Shaping a nanobody against adenylyl-sulfate kinase

A lone tryptophan marked this site on adenylyl-sulfate kinase from Actinomycetes, lying near an aspartate-rich loop, a hydrophobic strand and a helix. The binder was a 126-residue nanobody, numbered sequentially along its chain rather than by an antibody scheme. All structures and outcomes here were computed predictions, untested by experiment.

Target sequence: MHADSTRSAQALLINGAVGVGKTTLAEAVGDLLADAGIPHAVLDLDWLRQSWPAPPGDRFNFGLLLRNLRSIASNYLEVGVTRLVLAGVVEHQDERKQLADAVGVDLTVCWLRAELPVIHQRLAHRHAREPEALQWHLDRSTELDGILGRAAVDDFIIDTTTGSVSDAAASVIKAANWQ

Starting nanobody: QVQLVESGGGLVQAGGSLRLSCAASGRTIRSLVVGWFRQAPGKEREIVGAIIARLDETYYADSVRGRVTISRDYAQNTVYLQMNSLKPEDTAVYYCAAVRLEVGYEPLEPSEYDYWGQGTQVTVSS

In the starting design, which was the first baseline, CDR1 met the target's acidic loop and CDR2 reached the helix around its Lys174. CDR3 ran along the target's Phe156 to Asp159, pairing backbones with Ile157, while the binder's Arg100 rested on the target's Trp111.

1. Next to the baseline, the E102T+V103I mutant was predicted to bind better. In CDR3, Glu102 had sat close to the target's Asp159, and threonine removed that like-charge pairing while still resting on Ile157. The larger Ile103 kept valine's contacts with the target's Phe156, Ile157 and Ile158 and also reached Ala175. Either change could have helped, and both were carried forward.

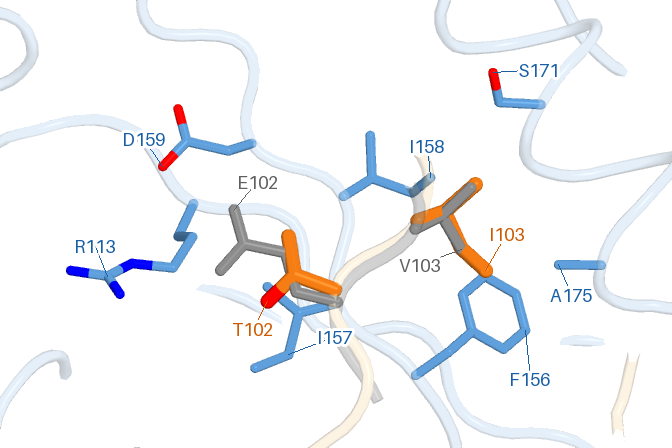
V103I and E102T near the target's Phe156, Ile157, Asp159 and Ala175, with old side chains gray, new ones orange and target residues blue. Throughout, dashed lines are the polar contacts of just the one model drawn; a bond that most other predictions lack is treated as absent in the text.

2. The binder carrying R27V+S31H+E57W fell far short of the baseline in predicted binding. In CDR1, Arg27 had formed a salt bridge with the target's Asp154 and hydrogen bonds to the loop's backbone, neither possible for a valine side chain. Ser31 had touched the target's Asp155, and Glu57 in CDR2 had paired with its Lys174. The mutant could not be placed reliably, leaving its contacts unknown.

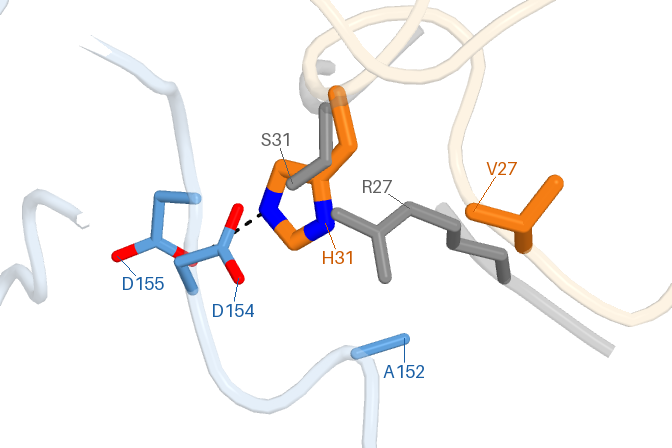
S31H and R27V beside the target's Ala152, Asp154 and Asp155.

3. With R30K+R100K+L101I, predicted binding suffered badly, and no dependable binding geometry emerged. Arg30 in CDR1 had only grazed the target's Asp155. Arg100, however, had lain against the target's Trp111, bridged to Asp154 and hydrogen-bonded to the backbone of Leu148 and Gly149. Lysine kept the charge but lacked the flat guanidinium group suited to that arrangement. Branching near the backbone in Ile101 may also have disturbed leucine's former fit on the target's Phe156.

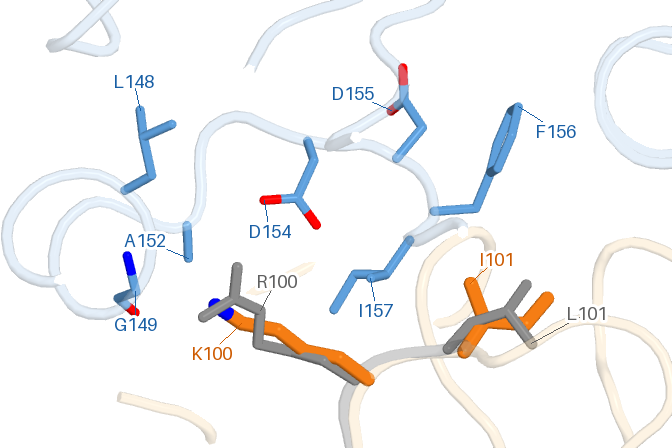
R100K and L101I, laid onto the earlier design's pose, near the target's Leu148, Gly149, Asp154 and Phe156.

4. In the R54L+T102I mutant, the modelled interaction was weakened. Leu54 in CDR2 still touched the target's Phe156 but lost arginine's packing and hydrogen bond with Ala175, and the binder's Leu55 came away from the target's Lys174. Ile102 met the target's Ile157 as threonine had, so the CDR2 losses seemed the likelier cause.

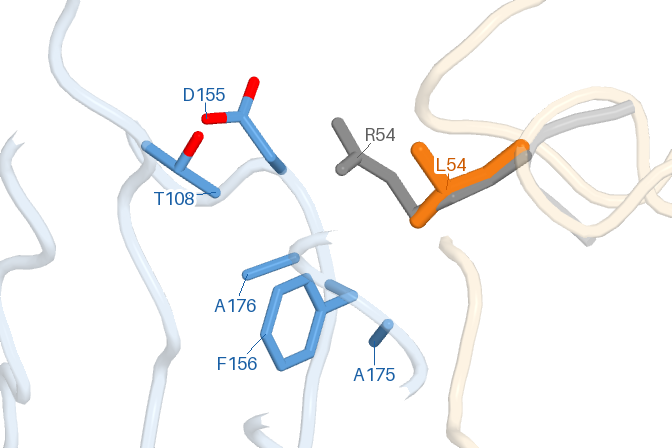
R54L near the target's Phe156, Ala175 and Ala176.

5. The S31N+T102V+I103V form was predicted to grip the target more tightly. Asn31 added a hydrogen bond to the target's Asp155, which serine had merely touched in the baseline. Val102 offered a wholly nonpolar side chain to the target's Ile157, while Val103 gave up the Ala175 contact. The gain plausibly came from position 31 or 102, and this mutant became the baseline.

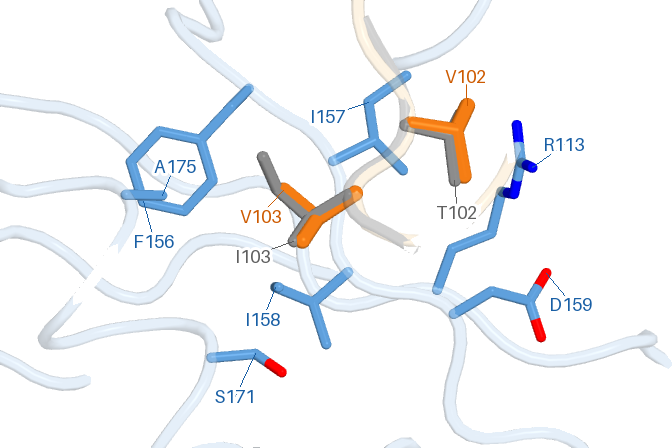
I103V and T102V along the target's Phe156, Ile157 and Ile158, near Ala175.

6. For N31K+R100Q, the prediction was a far looser binder than the baseline, with no trustworthy placement. Lys31 replaced the compact amide bonded to the target's Asp155, and neutral Gln100 could not reproduce arginine's salt bridge to Asp154. A new positive charge near the acidic loop apparently did not compensate.

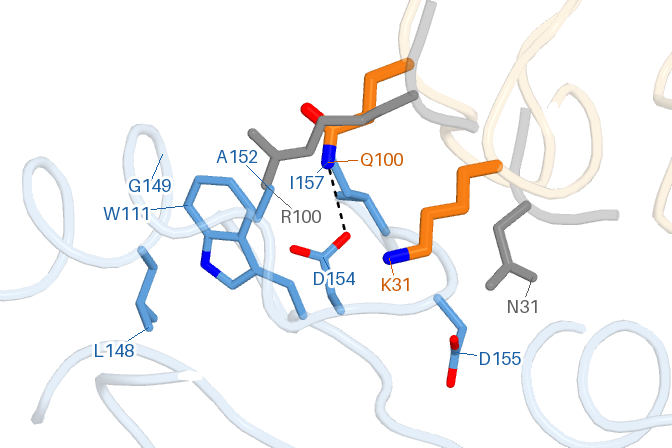
R100Q and N31K near the target's Trp111, Asp154 and Asp155.

7. Compared with the baseline, R100F+V102L+Y105P was predicted to bind far worse, and its position on the target was uncertain. Phe100 might have suited the target's Trp111, but its ring offered neither charge nor hydrogen-bond donors. Leu102 enlarged the side chain that had met the target's Ile157. Pro105 replaced a tyrosine that had only brushed the target's Asp159, and may have constrained CDR3.

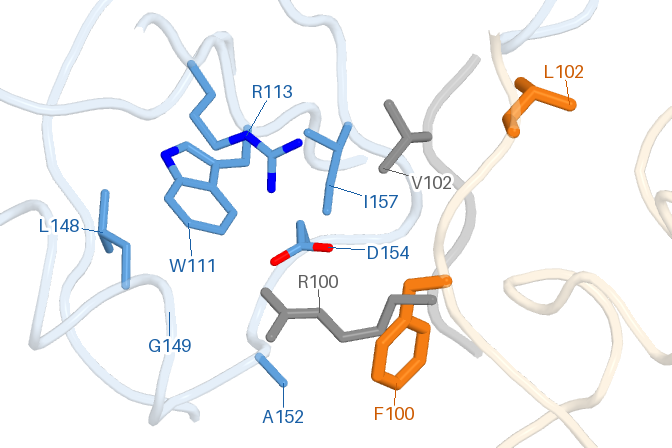
R100F and V102L, laid onto the earlier design's pose, near the target's Trp111, Asp154 and Ile157.

8. The mutant carrying L101W+Y105W greatly underperformed the baseline in modelled binding. Trp101 kept the contact with the target's Phe156 and the backbone bond to Ile157, and reached Ala175, while Trp105 made no lasting contact. Meanwhile, the binder's Leu55 left the target's helix and its Glu57 lost the salt bridge to Lys174. The bulky ring at 101 may have crowded CDR2 away.

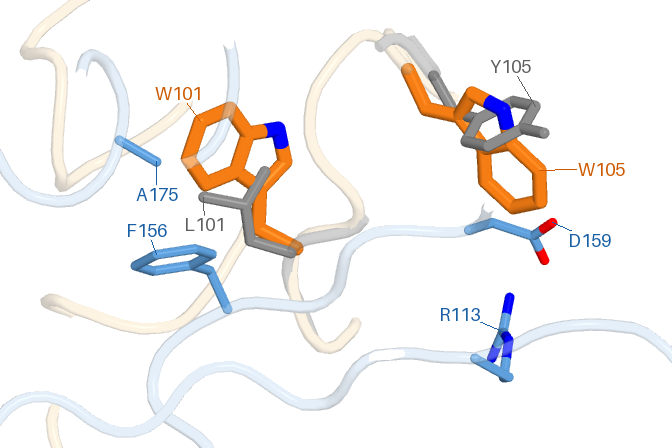
L101W and Y105W near the target's Phe156, Asp159 and Ala175.

9. Under N31D+R54N+L101V, computed binding deteriorated sharply, and the complex could not be modelled with confidence. Asp31 put a negative charge where asparagine had bonded to the target's Asp155, inviting repulsion. Asn54 and Val101 both shortened side chains that had covered the target's Phe156. Any of these could have contributed.

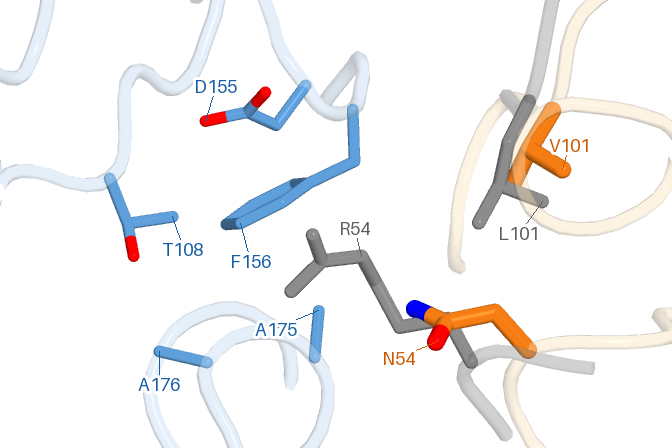
R54N and L101V around the target's Asp155, Phe156 and Ala175.

10. In R54Q+R100M+V102I, the predicted interaction was greatly weakened, with no credible pose. Met100 retained a long, flexible chain but none of the polar grip on the target's Asp154, Leu148 and Gly149. Gln54 shortened the arginine that had reached the target's Ala175. Ile102 seemed the mildest substitution, since isoleucine had rested on the target's Ile157 in mutant 4.

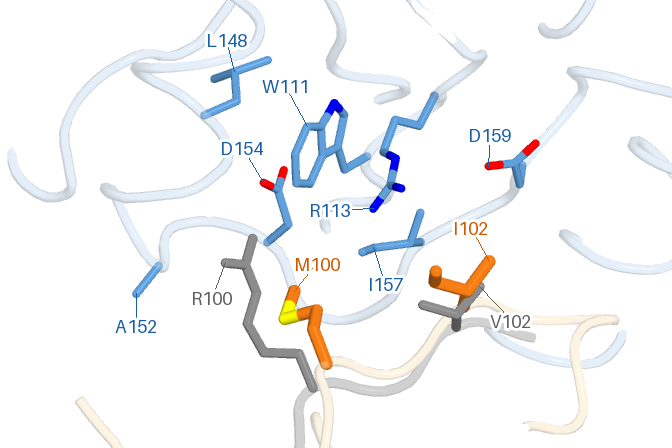
R100M and V102I near the target's Trp111, Asp154 and Ile157.

11. The E57K+V103I+Y105K form was expected to hold the target more tightly, and it became the baseline. Ile103 regained the contact with the target's Ala175. Neither lysine touched the target consistently, and both Glu57's salt bridge and Leu55's packing with the target's Lys174 disappeared, so those contacts appeared dispensable. Fuller packing at 103 or a more positive charge facing an acidic site may have helped, but the contacts did not settle this.

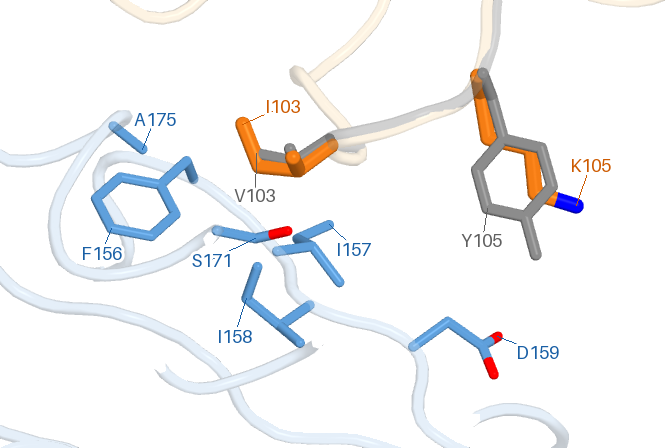
V103I and Y105K near the target's Phe156, Ile158, Asp159 and Ala175.

12. For L55F+R100K, the forecast was much looser binding than the baseline. Phe55 settled against the target's Lys174 and Ala175, which leucine had only skimmed. Lys100 kept a hydrogen bond to the target's Gly149 but lost Trp111, Ala152, Leu148 and the Asp154 salt bridge. The binder's Arg27 also lost its bond to Ala152. Positive charge alone seemed insufficient at 100.

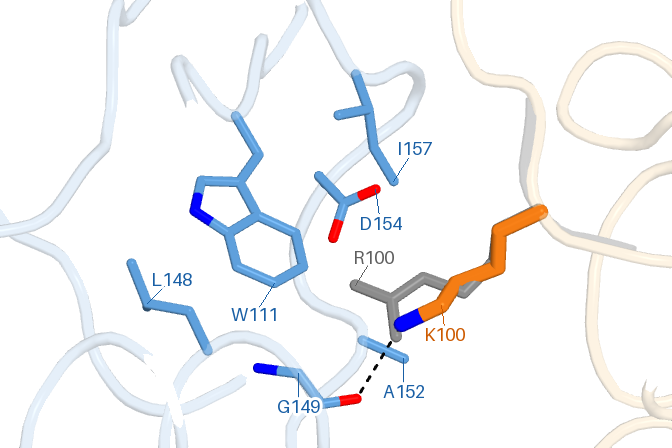
R100K among the target's Trp111, Leu148, Gly149 and Asp154.

13. Against the baseline, R27H+R54Q+L101M was predicted to bind much worse. His27 lost arginine's hold on the acidic loop. Gln54 left the target's Phe156 and Ala175 to bond with the Lys174 backbone, while Met101 kept leucine's contacts and added Ala175. Elsewhere, the binder's Asn31 left Asp155 and its Arg100 left Trp111. New contacts from the binder's Leu55 to Lys174, and from its Ile103 to Asp159 and Ser171, suggested an unprofitable shift away from the loop.

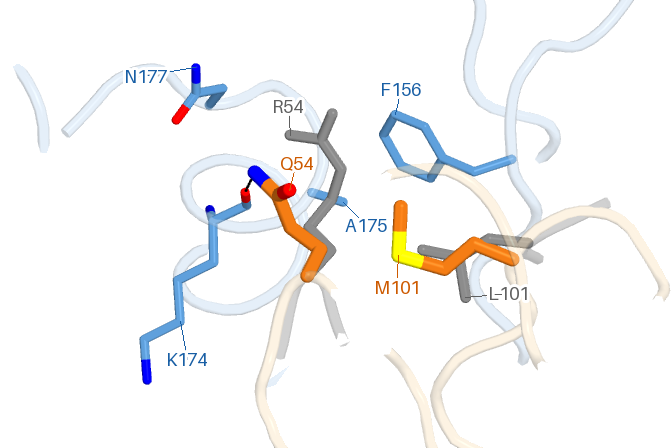
R54Q and L101M, with the old binder laid onto the new pose, near the target's Phe156, Lys174 and Ala175.

14. The binder with N31T+R100T trailed the baseline by a wide margin in predicted binding. Thr31 touched the target's Asp155 without asparagine's hydrogen bond. The short Thr100 met only the target's Ile157, abandoning arginine's whole network. The binder's Arg27 also lost its salt bridge and part of its backbone bonding, hinting that these loop contacts supported one another.

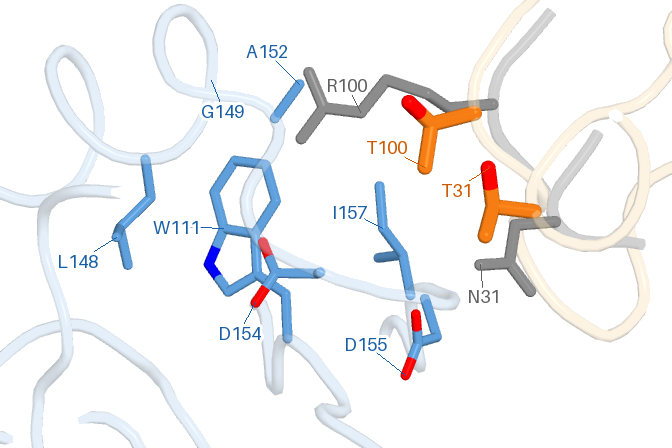
R100T and N31T near the target's Trp111, Asp154, Asp155 and Ile157.

15. With N31T+L101A, expected binding suffered heavily. Thr31 again lacked the hydrogen bond to the target's Asp155, and the binder's Arg27 lost its bond to that residue's backbone. Ala101 still paired with the target's Ile157 but no longer covered Phe156, suggesting that backbone pairing needed side-chain support. Renewed contact between the binder's Leu55 and the target's Lys174 did not make up the difference.

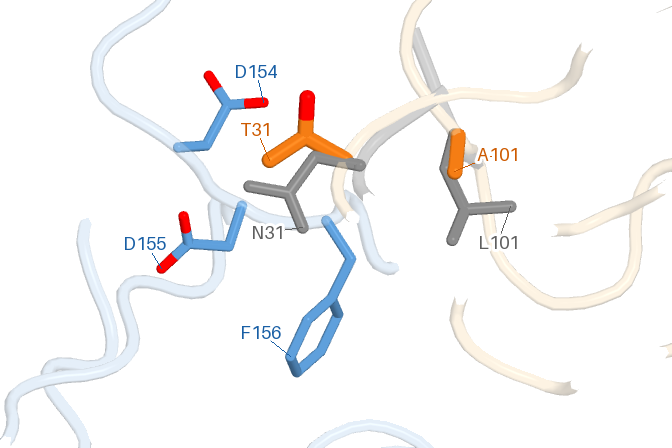
L101A and N31T beside the target's Asp154, Asp155 and Phe156.

The best design overall was mutant 11, which differed from the start by S31N+E57K+E102V+V103I+Y105K. It had a confidently modelled interface and was predicted to bind far better than the starting nanobody.

Final nanobody: QVQLVESGGGLVQAGGSLRLSCAASGRTIRNLVVGWFRQAPGKEREIVGAIIARLDKTYYADSVRGRVTISRDYAQNTVYLQMNSLKPEDTAVYYCAAVRLVIGKEPLEPSEYDYWGQGTQVTVSS

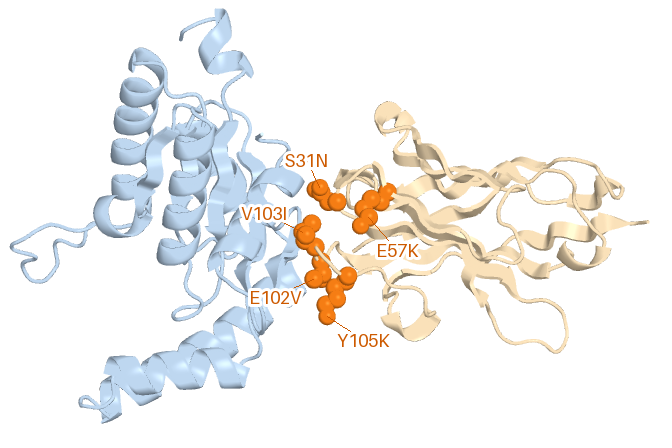
The whole final complex, with the target pale blue, the binder pale orange and side chains that differ from the start as orange spheres.

No substitution was tried alone, so the lessons for individual positions remained inferences. Around the target's acidic loop, the predictions favored arginine at binder positions 27 and 100, both pairing with Asp154 and donating hydrogen bonds to the backbone, with Arg100 also resting on Trp111. At 31 they favored asparagine, a neutral hydrogen-bond donor to the target's Asp155.

Along the target's strand, they favored backbone pairing with Ile157 through binder positions 101 and 103. The preferred side chains were leucine at 101 on Phe156, a small uncharged residue such as valine at 102, and isoleucine or valine at 103, with Arg54 spanning the target's Phe156 and Ala175. Contacts with the target's Lys174 appeared optional. The predictions argued against replacing any of these three arginines, changing the size or shape of Leu101, or placing acidic side chains beside the target's Asp155 and Asp159.